Q: The target is a DUF5655 domain-containing protein from Marinococcus, with this sequence: MSFENTFATKTRKYLNIDAQPEQQLIESTAREIMYYFMDLEEEFKNINDRKFHIEVGFHENYIKINKRKLTFELKHIPSHRITIIQKVNGSKAHIDHIIAKNDEARSEADETPFSRDLIRRYLIQTFGDALDLSNIY

The starting binder is a nanobody: EVQLVESGGRLVRTGGSLRLSCAASGSNVDRMKMGWFRQAPGKEREVVALITSTGGRTWHADFVKGRFTISRDNAKNTVYLQMNSLKPEDTAVYYCAARYRFSTHTYWGQGTQVTVSS

In silico complex, binder last:
């Protein structure tokens, strides 16, 4: 097989990435996270304080309260996933990834299917002590 | 029981403009985030633009950014899509969509056809 034939074949594969089931599943999940953050932002009723910031988007959503930040980032390289990033007092960690497995979006850490409960667990993990949420949820 | 009725879809020339409307009725529709989706023949439905229940935040897909603008008038329970600089690839059925806060259920309208001729 010629180099030119191989190059063209790999180019077709590369350009067809939008039709891949894994990409579609993870992008659908990213939209659901964005919808959740749109709703969450409205619950704060325009808090105007420099220690509070919320960002809503298809590629990135985050909420920062004082020195604690939780971020959801849509990534496609090396694989389609949503990376969950926690930052607490300057210490940053990738605490989980949401990946496509068995035709579902799932937590890589514990294989739990994606749902709003998973988002709430990340919020409690990041802010629960500071906001006294563990007693309530 | 939530009903969404789109209007304003028609044939327009490339470079033209069009405004779509979606009238919402039902319980507490002023508490719903709303949006516009589109579906071209042979393609999957794709999100075009979203707006929060108060209108305080909007989002637009990259392929329409700078050309389309979502807005809403809560006194009329109506959401709009202003479409400028229309291209043939914008030809699709445009659907209005709504969700209550923190719901995963989407209410859909019946759609309105937009056709952009070269």
């Amino acid at each position: 097989m010629s180099f030119e034939n191989t190059f063209a074949t790999k180019t077709r594969k590369y350009l067809n990435i939008d039709a891949q089931p894994e990409q579609q599943l993870i992008e659908s999940t990213a939209r659901e996270i964005m919808y959740y953050f749109m709703d969450l932002e409205e619950e704060f009723k325009n808090i105007n304080d420099r220690k509070f910031h919320i960002e809503v988007g298809f590629h990135e959503n985050y909420i920062k309260i004082n020195k604690r930040k939780l971020t959801f980032e849509l990534k496609h390289i090396p694989s389609h996933r949503i990376t969950i990033i926690q930052k607490v007092n300057g210490s940053k960690a990738h605490i989980d990834h949401i990946i496509a497995k068995n035709d579902e979006a799932r937590s890589e850490a514990d294989e739990t299917p994606f749902s709003r409960d998973l988002i709430r667990r990340y919020l409690i993990q990041t802010f629960g002590d500071a906001l006294d949420l563990s007693n309530i949820y | 029981e939530v009903q969404l009725v789109e209007s304003g879809g028609r044939l327009v020339r490339t470079g033209g403009s069009l405004r779509l409307s979606c009238a919402a009725s039902g319980s507490n529709v002023d508490r719903m985030k709303m949006g516009w989706f589109r579906q071209a023949p042979g393609k999957e439905r794709e999100v075009v633009a979203l707006i929060t229940s108060t209108g305080g935040r909007t989002w637009h897909a990259d392929f329409v950014k700078g050309r389309f603008t979502i807005s809403r008038d809560n006194a009329k329970n109506t959401v709009y899509l202003q479409m400028n600089s229309l291209k043939p690839e914008d030809t699709a059925v445009y659907y209005c969509a709504a969700r209550y806060r923190f719901s995963t259920h989407t209410y859909w309208g019946q759609g309105t056809q937009v056709t952009v001729s070269s």

Where do they meet?

A: Mostly on a helical stretch of the target, where acidic Glu32, Asp39, Glu41, Glu42 and Glu43 lie among Met34, Tyr35, Tyr36, Met38 and Leu40, with Arg116 nearby. All three binder CDR loops take part. Numbering runs sequentially along each chain, without an antibody scheme. The structures and binding effects are model predictions, so experiments might show something different.

Q: Call the best design so far the parent sequence. What is the binding consequence of G56D with H105F?

A: Improvement, as predicted. In CDR3, His105 has no steady contact, whereas Phe105 rests against target Tyr35. Position 56 in CDR2 makes no lasting contact either way. The pose shifts, and binder Arg99 gains a hydrogen bond to the backbone of target Tyr35. The aromatic pairing plausibly helps, though neither substitution is tested alone. Both carry forward.

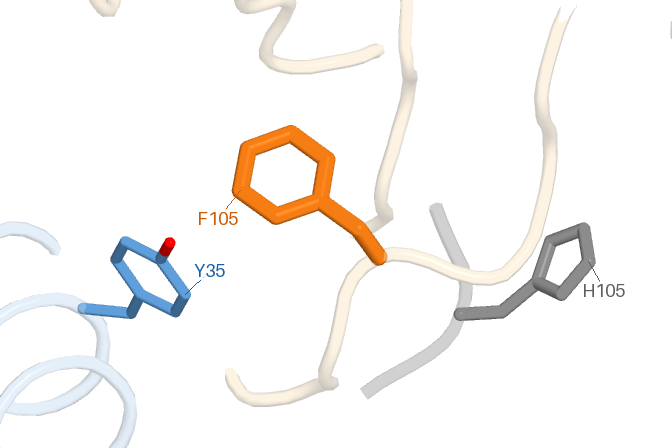
H105F beside target Tyr35, with the old side chain gray, the new one orange and the target blue. Throughout, dashed lines are the polar contacts of just the one model drawn; the description keeps to bonds found in a majority of the models.

Q: If L50Y and S103Q go in, is the complex more or less stable?

A: Less stable, by prediction. Tyr50 in CDR2 touches target Tyr35 and Met38 as leucine does, and Gln103 in CDR3 keeps the backbone hydrogen bond to target Arg116. However, binder Thr104 loses its hydrogen bond to target Glu32, and binder Arg99 comes near the like charge of that Arg116.

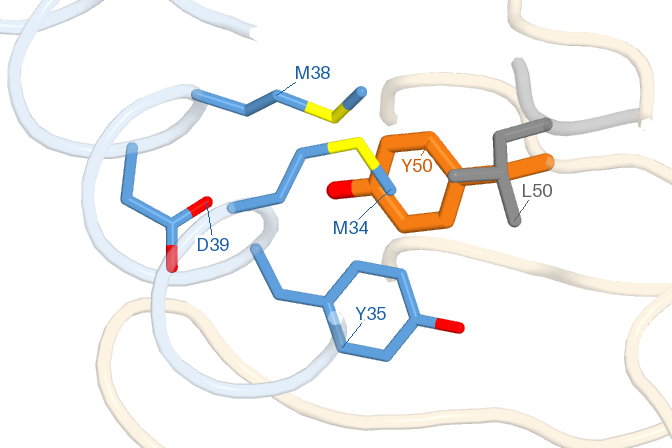
L50Y with target Met34, Tyr35, Met38 and Asp39.

Q: What happens to binding with K33R and R99F?

A: It is predicted to get much weaker. Arg99 in CDR3 holds target Tyr35 and forms a salt bridge with Asp39, while uncharged Phe99 finds no steady partner. Arg33 in CDR1 keeps lysine's bridge to target Asp39, but loses the one to Glu42 and approaches the positive Arg116.

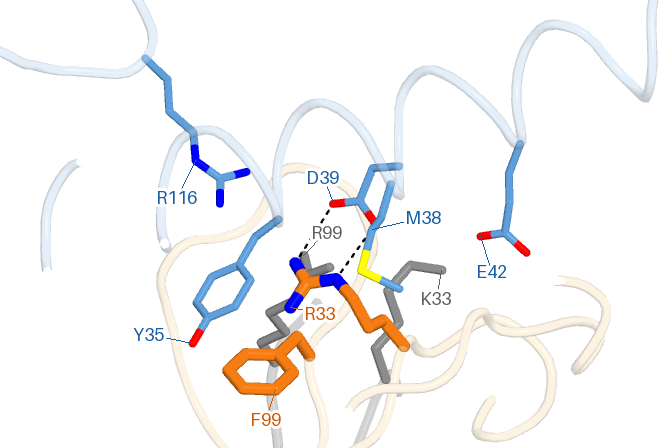
K33R and R99F with target Tyr35, Met38, Asp39, Glu42 and Arg116.

Q: Is the variant with R99Q and F102Y an improvement?

A: No, a large predicted regression. In the parent sequence, Phe102 of CDR3 nestles among target Tyr36, Asp39, Leu40 and Glu43. The variant cannot be placed reliably, so its contacts are unknown. Glutamine lacks the charge for the salt bridge that binder Arg99 makes, which is one possible cause.

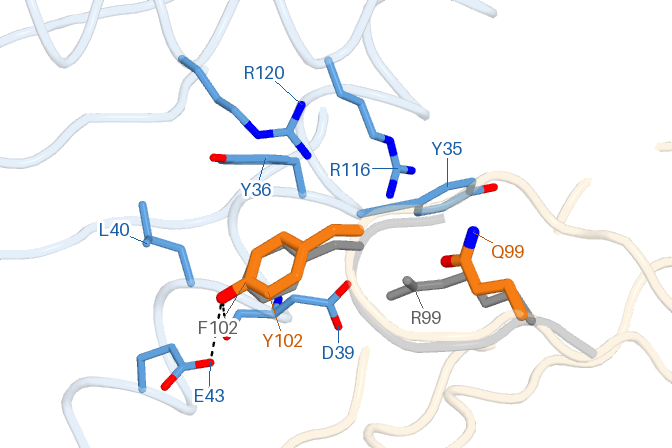
R99Q and F102Y with target residues including Tyr35, Tyr36, Asp39 and Glu43.

Q: Does F102H with T104A improve binding, or is it a liability?

A: It's a serious liability in the prediction, with no dependable pose. Histidine is smaller and more polar than phenylalanine, perhaps a poorer match for target Tyr36 and Leu40. Alanine removes the CDR3 hydroxyl that could bond to target Glu32. Either could matter.

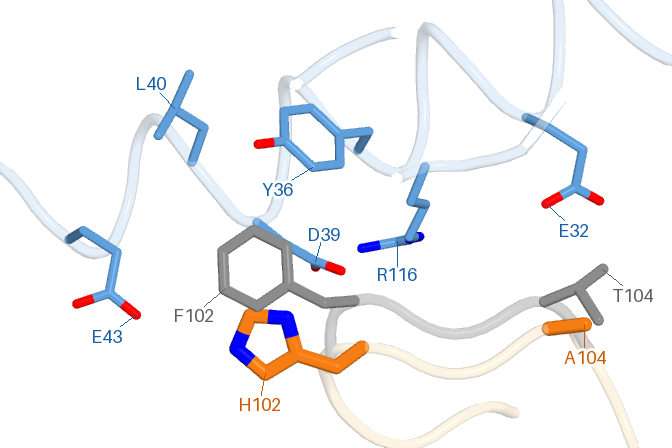
F102H and T104A with target Glu32, Tyr36, Asp39, Leu40, Glu43 and Arg116.

Q: Is L50Y alone a stronger binder than the parent sequence, or a weaker one?

A: A weaker one, as modelled. Tyr50 keeps leucine's contact with target Met38 but not Tyr35, and binder Ser103 and Thr104 lose their hydrogen bonds to target Arg116 and Glu32. The Glu32 bond disappears in both Tyr50 variants, suggesting that the bulkier ring disturbs how CDR3 sits.

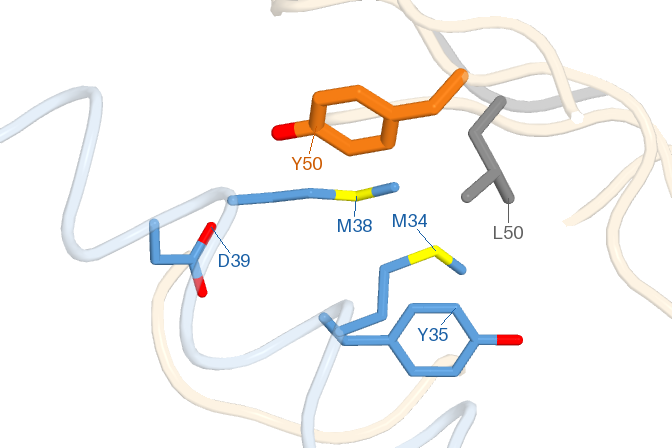
L50Y beside target Met34, Tyr35, Met38 and Asp39.

Q: How would you sum up the effect of W59S with F102H?

A: A steep predicted decline. Trp59 in CDR2 normally leans on target Met38, and serine offers little surface to replace it. Binder Phe102 also gives up its hydrophobic ring. No trustworthy pose emerges, so lost packing is only an inference.

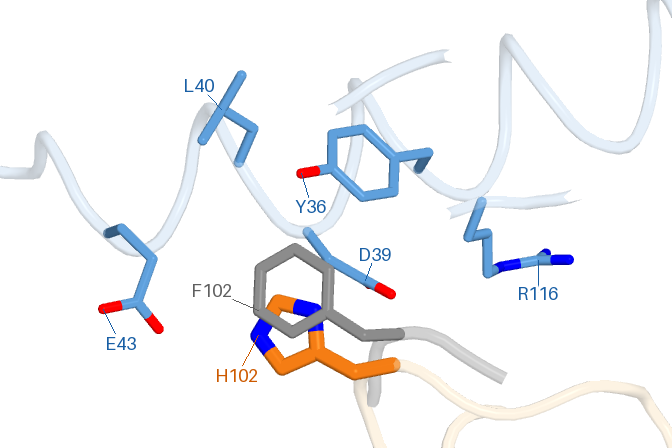
F102H laid onto the earlier design's pose, with target Tyr36, Asp39, Leu40, Glu43 and Arg116.

Q: Would T52R make the complex more or less stable?

A: About equally stable, by prediction. Thr52 in CDR2 only grazes target Glu42, while arginine forms a salt bridge with it. Meanwhile binder Arg99 loses its hydrogen bond to the backbone of target Tyr35, which may cancel the gain. The parent sequence stays as it is.

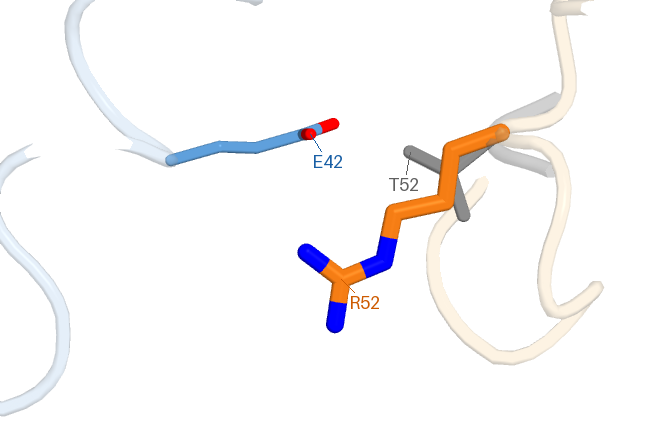
T52R beside target Glu42.

Q: What happens if we go with K33V and R99W?

A: Binding is expected to weaken greatly, and the variant has no reliable placement. Binder Lys33 and Arg99 both pair with target Asp39, and the lysine also reaches Glu42. Hydrophobic replacements probably leave those acids short of partners.

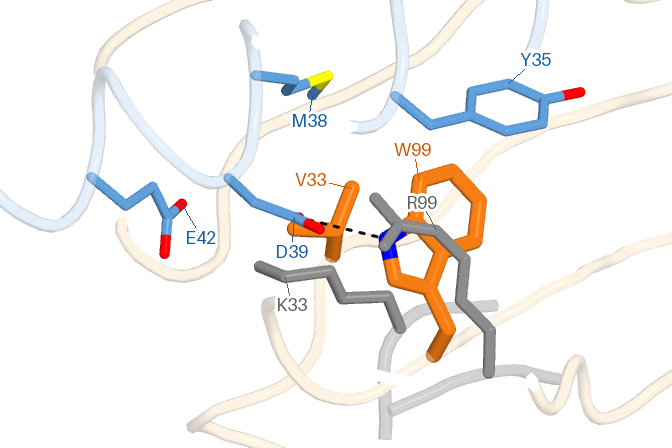
K33V and R99W with target Tyr35, Met38, Asp39 and Glu42.

Q: Does R57N with T104L represent an improvement?

A: No, a major computed regression, with the pose left uncertain. Asparagine cannot reproduce the salt bridge from Arg57 in CDR2 to target Glu41, and leucine has no hydroxyl to offer target Glu32. Their separate costs are unknown.

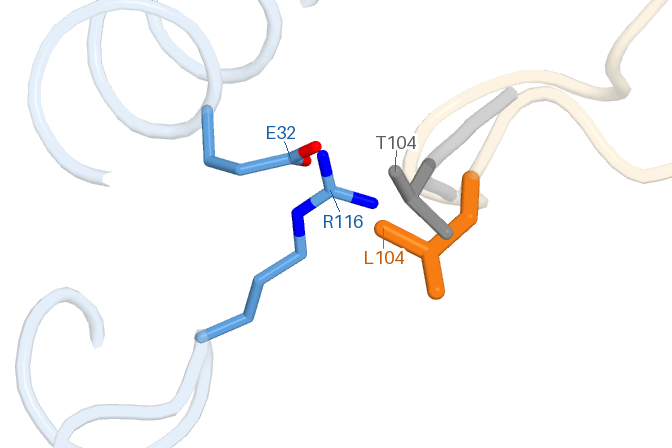
T104L with target Glu32 and Arg116.

Q: Is K33R with F105V a help or a liability?

A: A predicted liability. Binder Arg33 keeps the bridge to target Asp39, but loses Glu42 and sits near Arg116. The smaller Val105 gives up the ring's contact with target Tyr35, and binder Arg99 loses both its hydrogen bond and its salt bridge. Phe105 may help hold CDR3 in place.

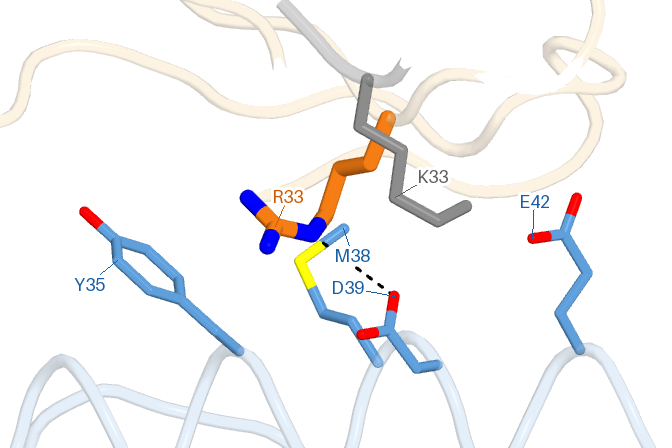
K33R with target Tyr35, Met38, Asp39 and Glu42.

Q: Which describes R101K with F102Y, a stronger binder or a weaker one?

A: A stronger binder, as predicted. In CDR3, Lys101 keeps arginine's salt bridge to target Glu43 and adds one to Glu42. Binder Tyr102 preserves the packing against target Tyr36, Asp39 and Leu40 and the backbone bonds to Asp39 and Arg116. It also hydrogen bonds to Glu43, as suits a hydroxyl beside an acid. Either substitution may contribute, and both join the parent sequence.

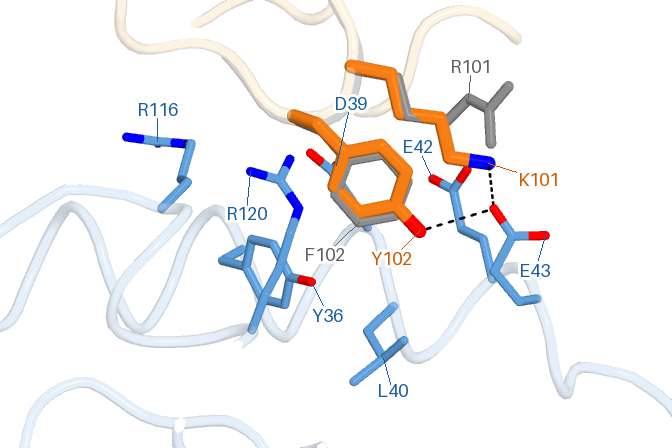
R101K and F102Y with target residues including Tyr36, Asp39, Glu42 and Glu43.

Q: Briefly, what do K33R and R99F do to this parent sequence?

A: They bring a sharp predicted decline, this time without a credible pose. Phenylalanine cannot replace the bonds from binder Arg99 to target Asp39 and the Tyr35 backbone, and the new CDR3 residues apparently do not compensate.

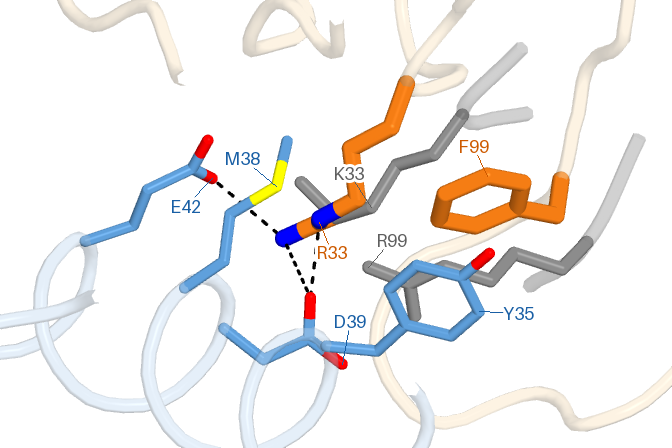
K33R and R99F with target Tyr35, Met38, Asp39 and Glu42.

Q: With W59V and Y102R, would the complex be more or less stable?

A: Far less stable, in the model, and its arrangement is unresolved. Binder Trp59 lies against target Met34 and Met38 in the parent sequence, and valine is much smaller. Arginine at 102 might seem suited to the nearby acids, but it sacrifices the ring that fits against target Tyr36 and Leu40.

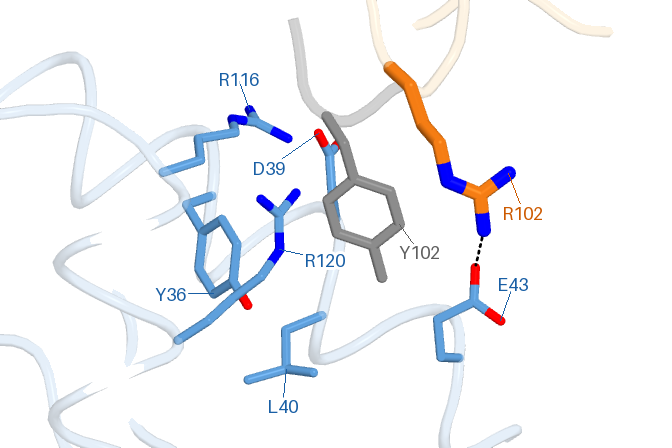
Y102R with target Tyr36, Asp39, Leu40, Glu43, Arg116 and Arg120.

Q: What happens to binding with K33R by itself?

A: It is predicted to improve, and the substitution is kept. Like lysine, Arg33 bridges target Asp39 and Glu42, while binder Lys101 loses its bridge to Glu42. These contacts don't explain the gain, though arginine's broad charged group may span the acids better. The earlier K33R setbacks probably owe more to the accompanying substitutions.

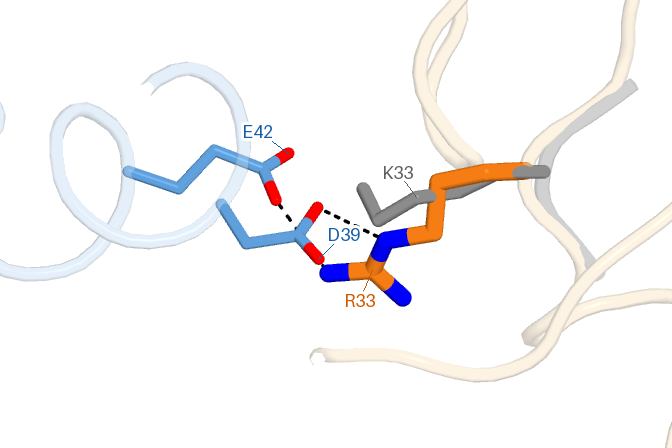
K33R with target Asp39 and Glu42.

Q: Does the variant with R99Q and Y102P improve on that?

A: No, it's a large predicted regression with no convincing pose. Glutamine removes a positive partner of target Asp39. Proline removes the aromatic ring and constrains the backbone, which could disrupt the bonds from binder position 102 to target Asp39 and Arg116.

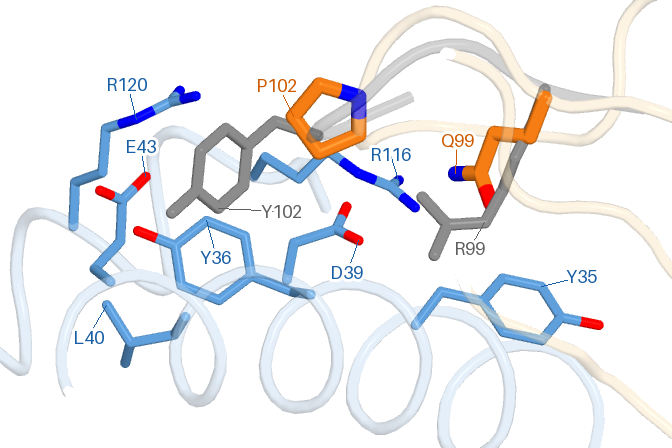
R99Q and Y102P laid onto the earlier design's pose, with target residues including Tyr35, Asp39, Glu43 and Arg116.

Q: Does T52N with Y100E help binding, or hurt it?

A: It improves predicted binding, and both substitutions carry forward. Binder Thr52 rests against target Glu42 in this parent sequence, whereas Asn52 only brushes it. In CDR3, Tyr100 has no steady contact and Glu100 just reaches target Asp39. Such faint contacts do not account for the improvement.

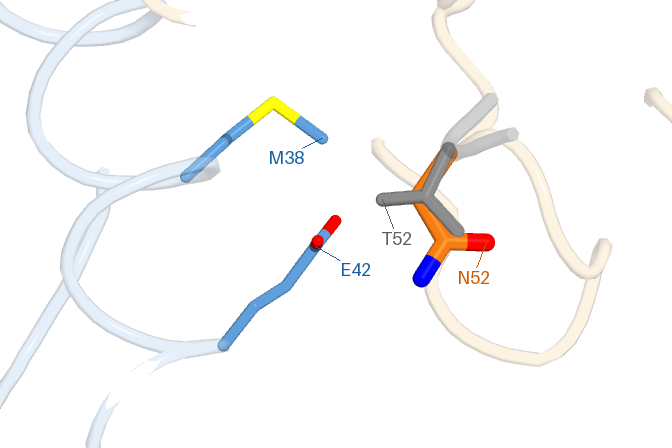
T52N with target Met38 and Glu42.

Q: Is Y102F with F105V a stronger or weaker binder than the parent sequence?

A: A much weaker one, as computed. Binder Phe102 keeps the packing but loses the hydrogen bond to target Glu43, and Val105 loses contact with target Tyr35. Binder Arg33 lets go of target Glu42. As in the other Val105 variant, binder Arg99 loses its polar bonds, again suggesting a supporting role for Phe105.

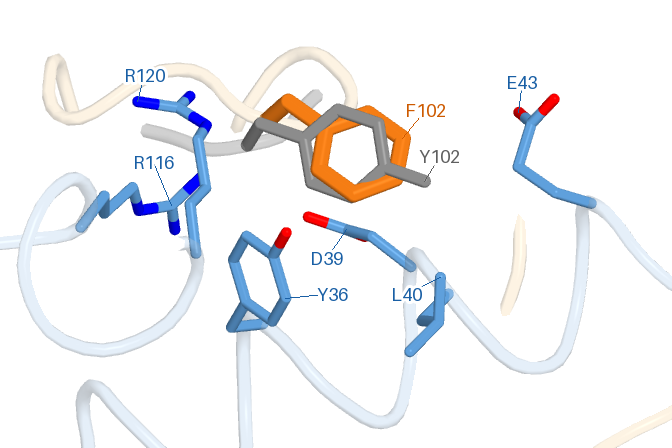
Y102F with target Tyr36, Asp39, Leu40, Glu43, Arg116 and Arg120.

Q: Which design comes out best overall?

A: The one carrying K33R, T52N, G56D, Y100E, R101K, F102Y and H105F. It is predicted to bind far better than the start, with a confidently modelled interface. Its sequence is: EVQLVESGGRLVRTGGSLRLSCAASGSNVDRMRMGWFRQAPGKEREVVALINSTGDRTWHADFVKGRFTISRDNAKNTVYLQMNSLKPEDTAVYYCAAREKYSTFTYWGQGTQVTVSS

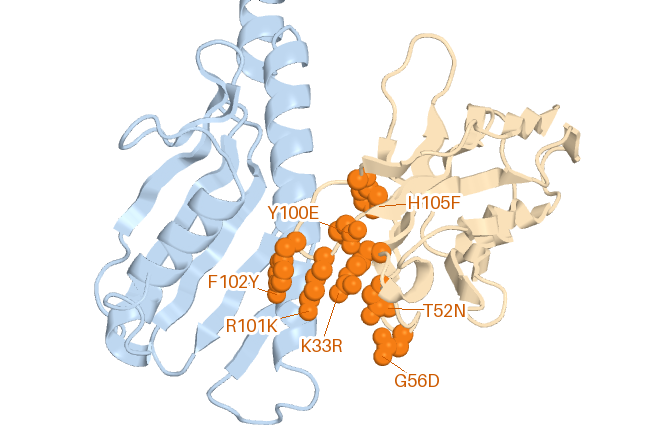
The whole final complex, with the target pale blue, the binder pale orange and side chains that differ from the start as orange spheres.

Q: What does this target want from a binder?

A: The predictions favor positive side chains placed against its acids: binder Arg33 at target Asp39 and Glu42, Arg57 at Glu41, Arg99 at Asp39, and Lys101 at Glu43. Extra charge is no guarantee, since arginine at binder position 52 brings no gain.

They also favor aromatic and hydrophobic packing. Binder Tyr102 combines a ring against target Tyr36 and Leu40 with a hydrogen bond to Glu43. The binder's Phe105, Leu50 and Trp59 together cover the target's Met34, Tyr35 and Met38, while binder Thr104 gives target Glu32 a polar partner.

The predictions disfavor tyrosine at binder position 50. They also go against variants that replace Arg99, put histidine, arginine or proline at 102, shrink Trp59 or Phe105, or give up Arg57 or Thr104, although those warnings all come from paired substitutions.